# EndoU Domain-Containing Protein and a Minibinder: An Annotated Design Walk-Through

The target is an EndoU domain-containing protein from Bacillota.

Target sequence: MLEQLEHTESFRENTVKHIFEGEVRRRQAKGYHYVNIEGTAGEAIPDTRVDLGNGVYEVDVKVNGVIKHAKSTIFPDTMSPQEVVDVINEAYNNREYIEGTRNTYSGTAKNGIKIDMFLDKNGKIISAFPSQNQ

Starting minibinder, 63 residues: DLLRLHEEAKAFAFEQARRRGASARAFKRIRQYLNMLHDDDDEPFIEIAGDRDFIVRLVKAFQ

Backbone model:
């Protein structure tokens, strides 16, 4: 399923896993921004959801049983994983630098979802997720 | 630990914003951005906790 995703040439090698499954590094949970895949290491914690608009919500999550310190913003459950990749690419193509940050950019997909992203020095997407301000 | 360093960096950022008379919107932007950094790898976290000049510049930019 995730290995069949197309249009990931602007993503770093681990970015798909980071977004769709989450990671644990130094005992801290990272990522996990799409919940509508069964059997991932990531899980949303019930009853912590807050809707943000445009079908986007934020929720407490855990990855392999490790609770993430900050809520994750979540792409709408009505979108497929490939649609999530496609809207990230749309936002990437119209991204603007957020002044005062090291490497943070924001863009807007055609469906109106605002997406924040971290880029590496080569311009590859380290992570991308819905903005808290929809 | 990394969580303690993150909380200390947020506390410093909020004190800097308060001294500068930041609006409620500016405080919200600063909090949201610092929380968002949990999504990146550990390097930005460690750099932010150890770089108070960066935090001041961030606070000024987010005013």
């Amino acid at each position: 399923m995730l290995e069949q995703l197309e249009h990931t040439e602007s993503f770093r090698e681990n970015t798909v896993k980071h977004i769709f499954e989450g990671e644990v590094r130094r005992r801290q949970a990272k990522g996990y921004h799409y919940v509508n895949i069964e059997g991932t290491a990531g899980e949303a914690i019930p009853d912590t959801r807050v809707d943000l608009g445009n079908g986007v919500y934020e929720v407490d999550v855990k990855v392999n049983g490790v609770i993430k310190h900050a809520k994750s913003t979540i792409f709408p459950d009505t979108m497929s994983p490939q649609e999530v990749v496609d809207v990230i690419n749309e936002a990437y193509n119209n991204r603007e630098y957020i002044e005062g940050t090291r490497n943070t950019y924001s863009g807007t997909a055609k469906n109106g979802i605002k997406i924040d992203m971290f880029l590496d020095k080569n311009g590859k997407i380290i992570s991308a997720f819905p903005s808290q301000n929809q | 630990d990394l969580l303690r360093l993150h909380e200390e960096a947020k506390a410093f950022a909020f004190e800097q914003a308060r001294r500068r008379g930041a609006s409620a919107r500016a405080f919200k932007r600063i909090r949201q951005y610092l929380n968002m950094l949990h999504d990146d790898d550990d390097e930005p976290f460690i750099e932010i906790a150890g770089d108070r000049d960066f935090i001041v510049r961030l606070v000024k930019a987010f005013q």

The structures, contacts and changes in binding described here are all computed by a model; none of them was measured.

## Round 1: L3Y + Q32S

Both mutations were in binder helices. L3, in the first, packed on the target's H69. Q32, in the second, packed on the target's Q132 and hydrogen-bonded to N133. Tyrosine added a ring and a hydroxyl at position 3, while serine shortened the polar side chain at 32.

The double mutant was predicted to bind worse, so the starting design remained the working design. The model could not place the variant reliably, which leaves its new contacts unknown. One plausible factor is that serine is too short to span the distance glutamine covered, but the two changes were not separated.

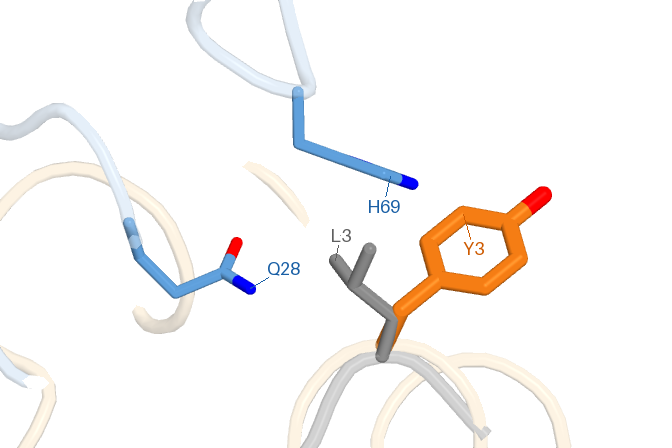
Close-up of L3Y, with the old side chain in gray, the new one in orange and target residues Q28 and H69 in blue. Dashes in these pictures mark polar contacts in a single prediction; the text counts only contacts that most of the models share.

## Round 2: E7S + D39P + D42N

E7, in helix 1, hydrogen-bonded to the target's H69. D39, near the end of helix 2, was much busier: its side chain formed a salt bridge with K68, hydrogen-bonded to H33, S127 and the backbone of G31, and packed on H33 and F129, while its own backbone bonded to H18. D42, in helix 3, formed salt bridges with R26 and K30.

This variant ranked far lower, and the working design was kept. No trustworthy placement came out of the modelling. All three mutations removed a negative charge from a binder that faces several basic target residues, which probably hurt, although the share owed to each is unknown.

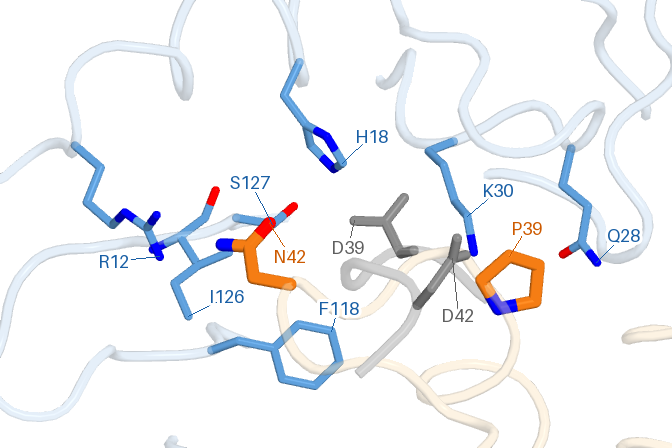
D39P and D42N laid onto the earlier design's pose, near target residues R12, H18, Q28, K30, F118, I126 and S127.

## Round 3: L2K + Q32V

L2, near the start of helix 1, packed on the target's R26 and Q28. Lysine put a positive charge there. At Q32, valine replaced a polar side chain that had touched Q132 and bonded to N133.

The pair was predicted to be strongly harmful and was not carried forward. The variant's pose was too uncertain to read contacts from. Lysine would bring like charge towards R26, and valine cannot hydrogen-bond through its side chain; either could have contributed.

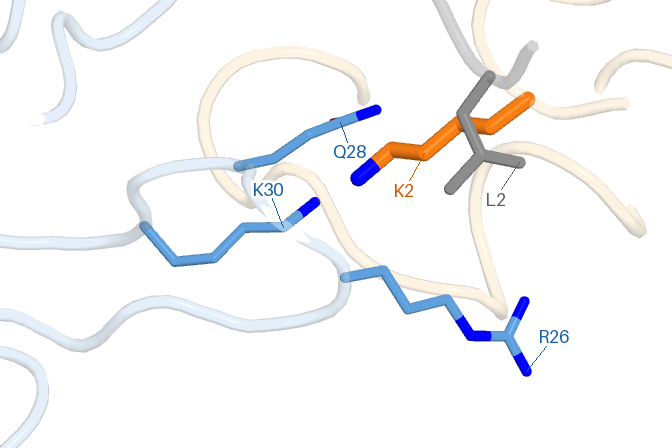
L2K laid onto the earlier design's pose, with target residues R26, Q28 and K30.

## Round 4: D39S + L58R + F62Y

D39 still held its network around K68, H33, S127 and G31. The other two mutations were in helix 4, where L58 only grazed the target's G100 and T101, and F62 packed on I98 and T101. Serine kept a small polar group at 39 but no charge, arginine brought a positive charge to 58, and tyrosine added a hydroxyl to the ring at 62.

Predicted affinity was much lower, and the working design did not change. Again, the model gave no dependable view of the new interface. Losing the negative charge opposite K68 is a likely part of the cost, but three mutations moved together.

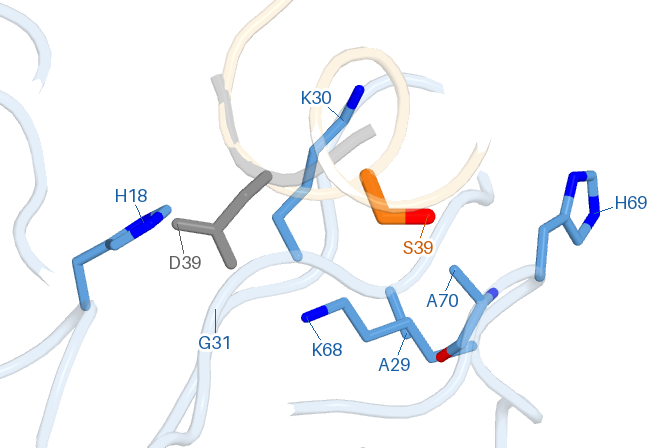
Close-up of D39S, with target residues H18, A29, K30, G31, K68, H69 and A70.

## Round 5: L3K + Q32A

Here L3, which packed on H69, became a long, charged lysine. Q32, with its contacts to Q132 and N133, was cut back to alanine.

The modelled interaction got weaker, and the working design stood. With the variant's placement unresolved, its contacts cannot be described. Alanine has no polar group to replace glutamine's hydrogen bond to N133, which may explain some of the loss; the effect of L3K cannot be isolated.

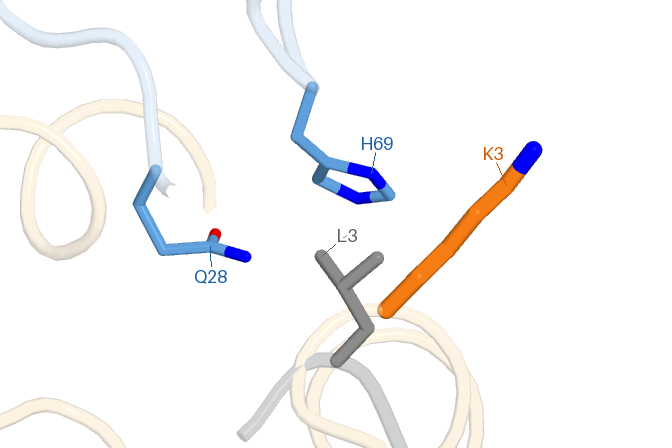
Close-up of L3K, with target residues Q28 and H69.

## Round 6: E7D + E47W

E7 hydrogen-bonded to H69, and aspartate kept its charge on a shorter side chain. E47, in helix 3, formed a salt bridge with the target's R102; tryptophan exchanged that charge for a large aromatic surface.

This pair was predicted to be helpful and became the working design. D7 no longer held a steady contact with the target, while W47 packed on R102 and the binder's E43 came to pack on R26. A broad aromatic ring can lie well against an arginine side chain, so W47 may have helped, but E7D was present too.

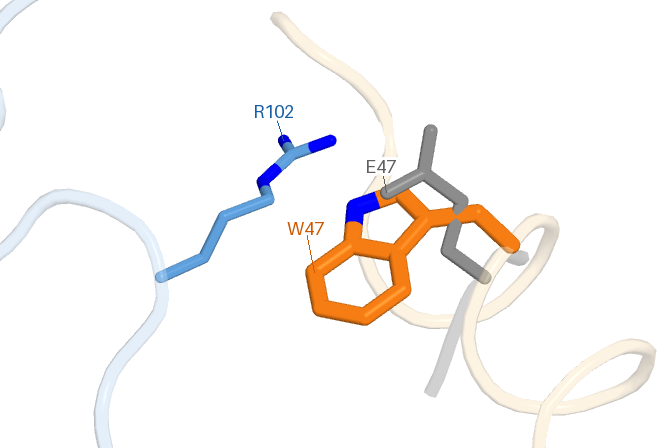
Close-up of E47W, with target residue R102.

## Round 7: M36I + A61V

M36, in the middle of the binder's second helix, packed on two target aromatics, F118 and F129. Isoleucine is also hydrophobic but shorter and branched. A61, in helix 4, packed on the target's E99, and valine made it bulkier.

The variant ranked far lower, leaving the working design in place. Its modelled pose was not reliable enough to show what replaced the old contacts. Methionine's long, flexible side chain may suit the two phenylalanines better than isoleucine does, though A61V could also be to blame.

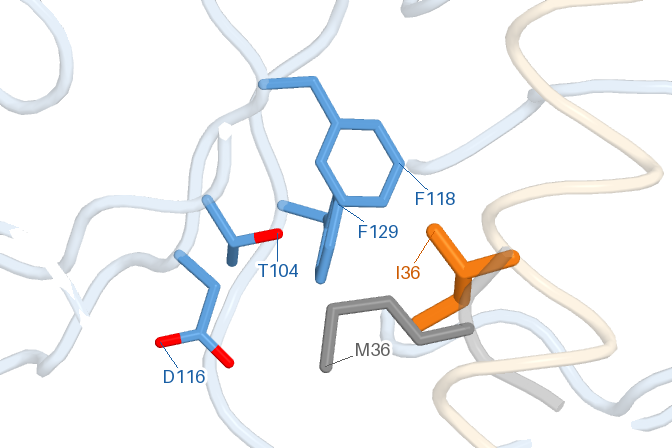
Close-up of M36I, with target residues T104, D116, F118 and F129.

## Round 8: D39Q + W47E

Glutamine at 39 was polar but neutral and longer than the aspartate that bridged to K68 and bonded to H18, H33, S127 and G31. W47E removed the tryptophan packed on R102 and restored the starting residue.

The result was predicted to bind much worse, and the working design was retained. This time the contacts could be read: Q39 kept only its packing on K68, and E47 had no steady contact. F54 now packed on R102, but E43 lost R26. The collapse of the network around D39 is the likeliest reason, since a neutral side chain cannot form the salt bridge.

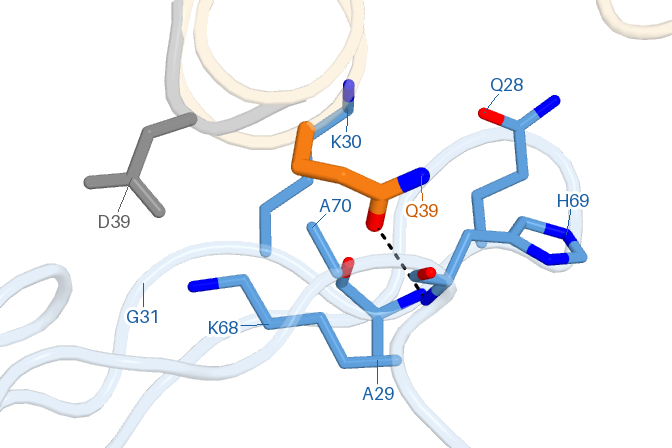
Close-up of D39Q, with target residues Q28, A29, K30, G31, K68, H69 and A70.

## Round 9: Y33W + D39E

Y33, in helix 2, packed on the target's T101 and T104 and hydrogen-bonded to T104. Tryptophan stayed aromatic but was larger. At 39, glutamate kept aspartate's charge on a side chain one carbon longer.

The variant was predicted to be very harmful and was dropped. The model was unsure where it sat. If D39E contributed, then charge alone is not enough at 39, and length matters as well; Y33W leaves that open.

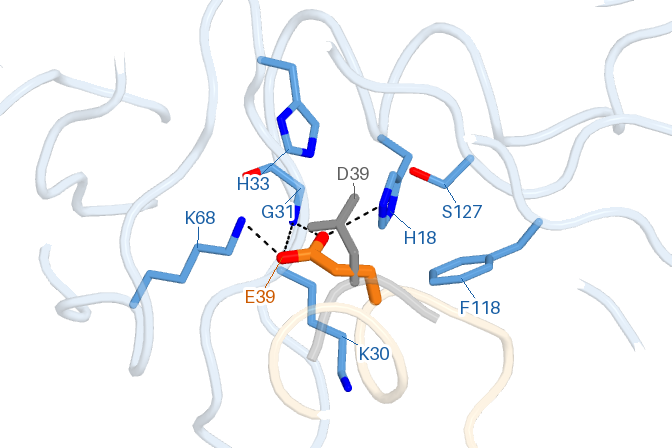
Close-up of D39E, with target residues H18, K30, G31, H33, K68, F118 and S127.

## Round 10: D40L + F45R + W47E

D40, in the loop after helix 2, packed on F118 while its backbone bonded to K30. F45, in helix 3, had no steady target contact. W47 packed on R102. The mutations placed a hydrophobic residue at 40, a positive one at 45 and the original glutamate at 47.

This combination ranked higher and became the working design. L40 kept both of D40's contacts. R45 gained a hydrogen bond to the target's Q28, despite sitting near the like-charged K30, and E47 just brushed R102. Elsewhere, M36 reached D116, while L2 and E43 lost R26. Leucine is a more natural partner than aspartate for F118, which may account for part of the gain.

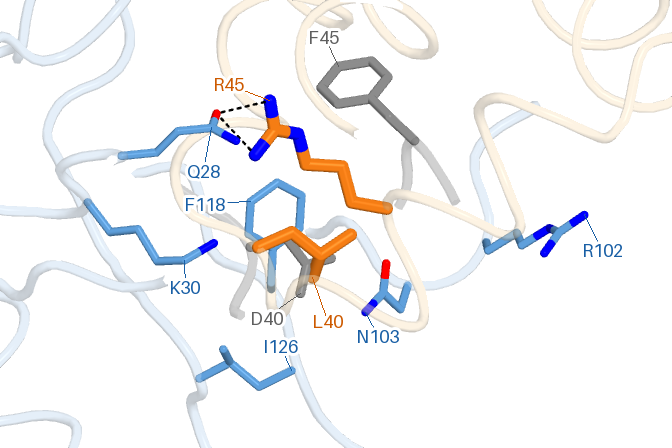
Close-up of D40L and F45R, with target residues Q28, K30, R102, N103, F118 and I126.

## Round 11: L3S + R45I

L3 still packed on H69, and R45 bonded to Q28. Serine was small and polar; isoleucine was hydrophobic and uncharged.

Predicted affinity was far lower, so neither mutation was kept. S3 did form a hydrogen bond to H69, but I45 only skimmed K30. The binder's D41 lost its salt bridge with R12, and I48 lost its packing on R102. One new hydrogen bond evidently did not make up for the rest, and isoleucine cannot replace arginine's bond to Q28.

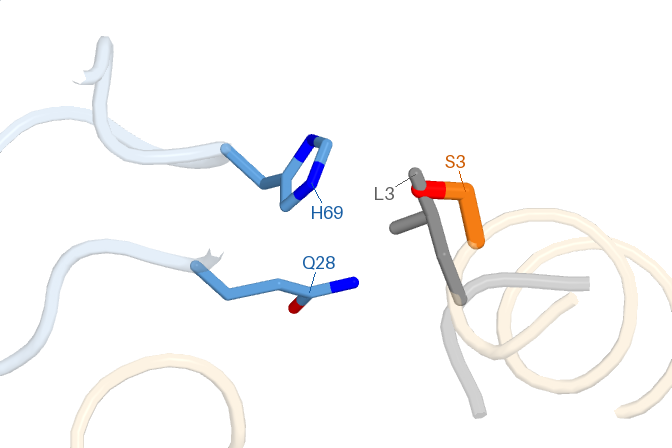
Close-up of L3S, with target residues Q28 and H69.

## Round 12: M36A + F54Y

M36 now packed on D116, F118 and F129; alanine left only a stub. F54, in helix 4, packed on T101 and R102, and tyrosine added a hydroxyl to its ring.

The modelled interaction became much weaker, and the working design held. A36 still touched F118 and F129 but not D116. Y54 bonded to the backbone of G100 and kept R102, yet no longer packed on T101. Alanine offers far less hydrophobic surface than methionine, a probable cause, with F54Y unseparated.

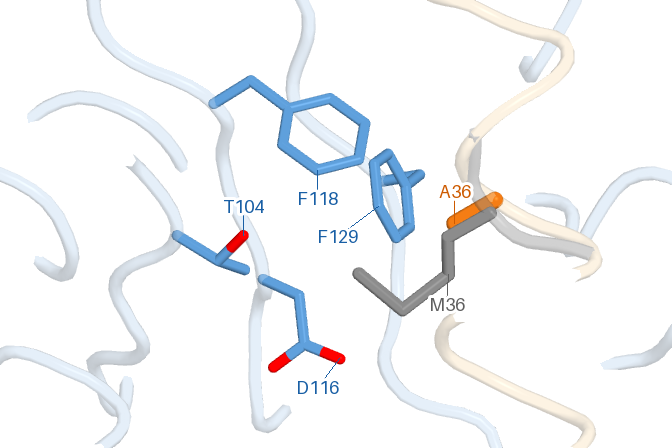
Close-up of M36A, with target residues T104, D116, F118 and F129.

## Round 13: L34F + A49L

Neither L34, in helix 2, nor A49, in helix 3, had a steady contact with the target. Both mutations enlarged a hydrophobic side chain.

The pair was predicted to bind better and became the working design. Neither new residue touched the target steadily. L2 regained packing on Q28, while Y33 lost T104 and L37 lost F118, so the contacts do not explain the gain. Better packing inside the binder is possible, but not shown.

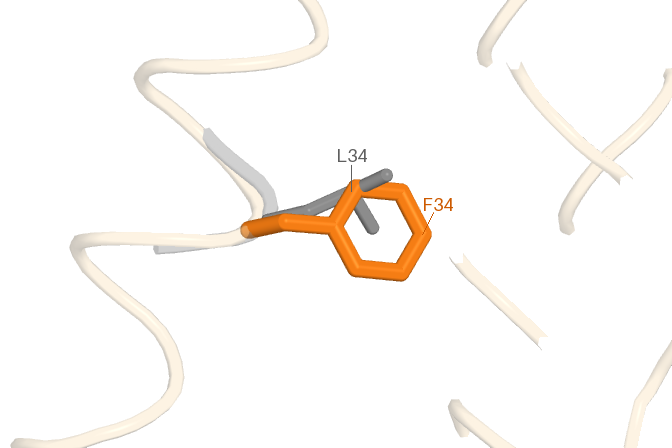
Close-up of L34F, where no target residue lies close enough to be drawn.

## Round 14: E15R + K28R + R45A

E15, in helix 1, made no steady target contact, and K28, in helix 2, merely grazed N133. R45 held its hydrogen bond to Q28. Two positions became arginine, and the existing arginine became alanine.

This version ranked lower and was set aside. None of the three new residues kept a steady contact. The bond from R45 to Q28 was the clearest loss, and alanine has no means of replacing it, though the other mutations may have mattered.

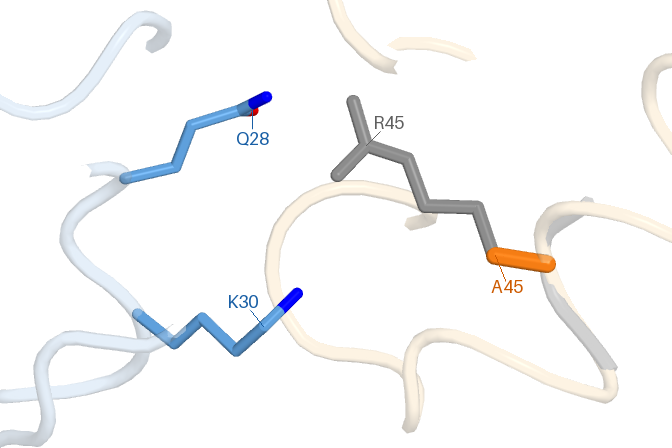
Close-up of R45A, with target residues Q28 and K30.

## Round 15: L2Q + F54R + F62N

L2 packed on Q28, F54 on T101 and R102, and F62 on I98 and T101. All three hydrophobic residues became polar or charged.

The variant was predicted to be severely harmful, and the working design continued unchanged. Q2 touched R26 and Q28 only lightly, and N62 had no steady contact. R54 bonded to the backbone of T101 and packed on R102, but D51 lost its salt bridge with R102. Losing two aromatic rings from helix 4 probably outweighed the polar gains.

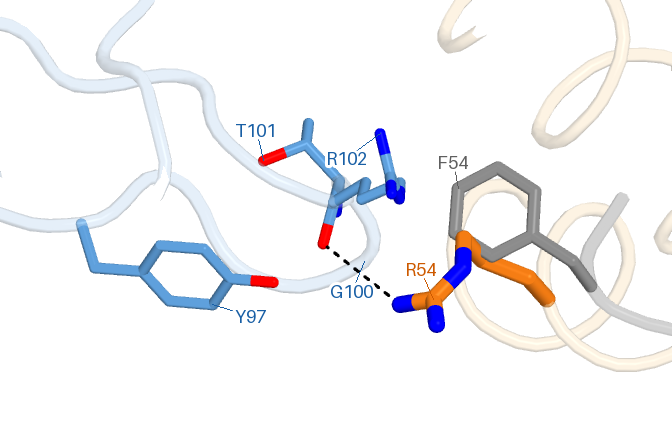
Close-up of F54R, with target residues Y97, G100, T101 and R102.

## Round 16: D7E + P44S + R45Y

D7 and P44 had no steady target contact, while R45 bonded to Q28. Glutamate restored the starting residue at 7, serine was small and polar, and tyrosine offered an uncharged ring with a hydroxyl.

The three together were predicted to be essentially neutral, so the working design was not replaced. Y45 only lightly touched Q28 and K30. L2 and I46 packed on R26 and E47 bridged to R102, while D41 lost R12. These gains and losses may have balanced.

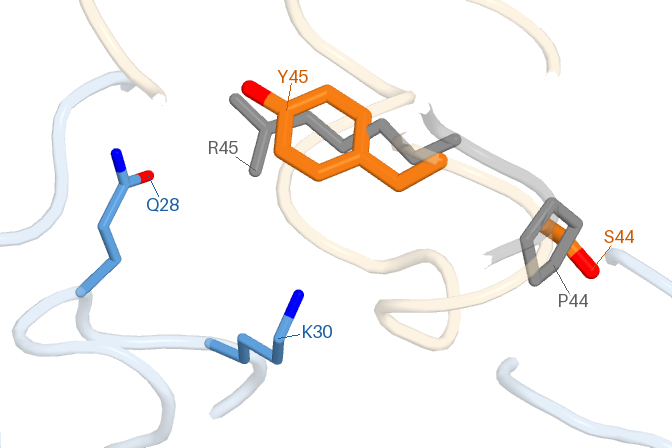
Close-up of R45Y and P44S, with target residues Q28 and K30.

## Round 17: L2D + H38L

L2 packed on Q28, and H38, in helix 2, packed on H69 and A70. Aspartate brought a negative charge near R26; leucine kept bulk at 38 without the polar ring.

Predicted affinity barely moved, and the working design remained. D2 formed a salt bridge with R26 and a hydrogen bond to Q28, while L38 kept both of H38's contacts. D7 also bonded to H69, but R45 lost its bond to Q28. That loss may have offset the new polar contacts.

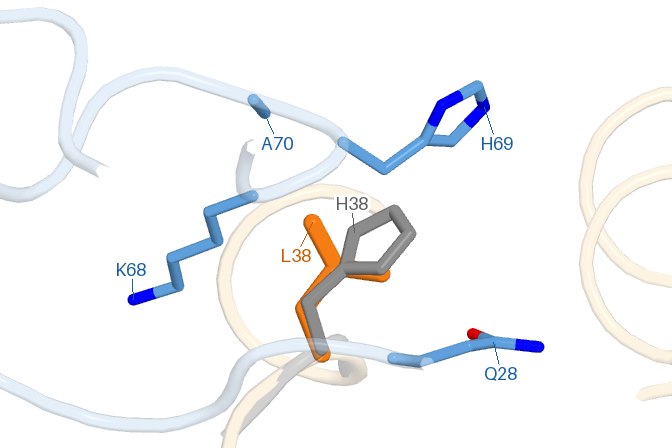
Close-up of H38L, with target residues Q28, K68, H69 and A70.

## Round 18: D51L + F62L

D51, in the loop before helix 4, formed a salt bridge with R102. F62 packed on I98 and T101. Leucine removed the charge from one and the aromatic ring from the other.

The double mutant ranked far lower and was not adopted. Its binding pose stayed unsettled in the model. A hydrophobic side chain cannot pair with R102's charge, a likely contributor alongside the missing ring.

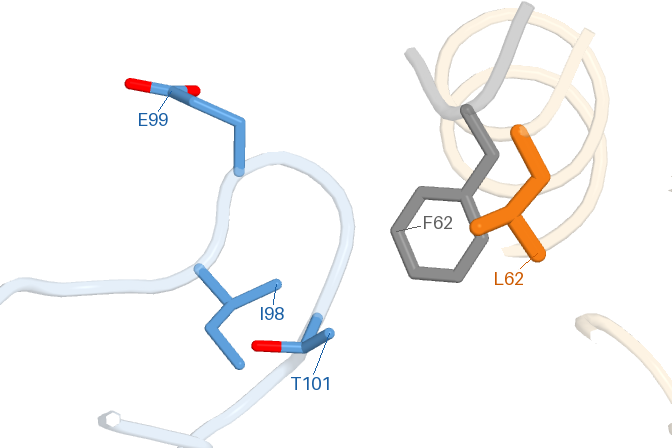
Close-up of F62L, with target residues I98, E99 and T101.

## Round 19: P44L + G50R

Neither P44 nor G50, both in helix 3, had a steady contact with the target. Leucine added hydrophobic bulk, and arginine a long, charged side chain.

The pair was predicted to be harmless, with no meaningful change, and the working design stayed. L44 came just within reach of N103 and I126, and R50 touched nothing steadily, which fits the flat result.

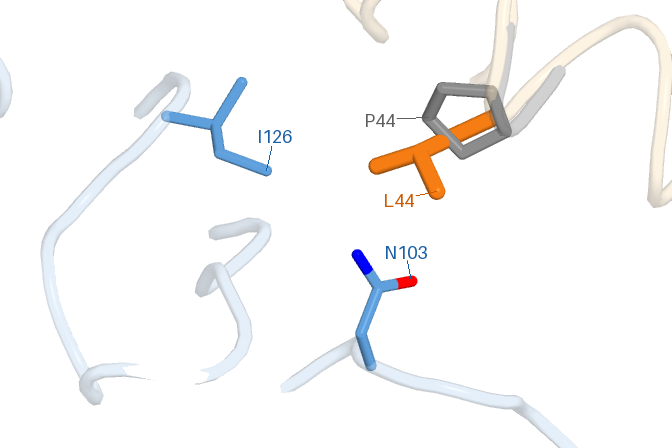
Close-up of P44L, with target residues N103 and I126.

## The final design

The overall best was the working design set by L34F + A49L. Relative to the start it carries E7D, L34F, D40L, F45R and A49L, with E47 back in its original form, and it is predicted to bind far better than the start.

Final sequence: DLLRLHDEAKAFAFEQARRRGASARAFKRIRQYFNMLHDLDDEPRIEILGDRDFIVRLVKAFQ

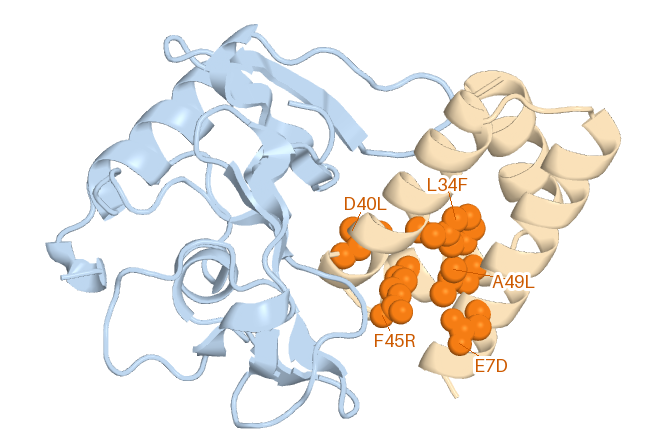
The whole final complex, with the target in pale blue, the binder in pale orange and the side chains that differ from the start as orange spheres.

## What this target wants from a binder

The predictions favor a short acidic side chain at D39, where it can reach K68, H33 and the backbone of G31. Proline, serine, glutamine and glutamate all ranked far lower there, always with other mutations present. Acidic residues also suit the basic surface nearby: D41 faces R12, D42 faces K30 and D51 faces R102.

Between these charges, the target's F118 and F129 favor hydrophobic contact. M36 seems to need its length, since isoleucine and alanine both came with large losses, and leucine at 40 was part of a gain. In helix 4, aromatic rings at F54 and F62 look valuable against T101, R102 and I98; every replacement tried fell in a far weaker variant, though never alone.

At the edges, Q32 is best left as a polar side chain long enough to reach N133, and L3 as a hydrophobic one against H69, with the caution that the two were often changed together. Position 2 accepted aspartate, but lysine and glutamine appeared in poor combinations. At 45, arginine or tyrosine looks preferable to alanine or isoleucine, while 44 appears tolerant.

Above all, the predictions advise against neutralizing the acidic residues, trimming M36 or stripping the rings from helix 4. L34F and A49L add a last lesson: a mutation may help without touching the target, for reasons the contacts do not reveal.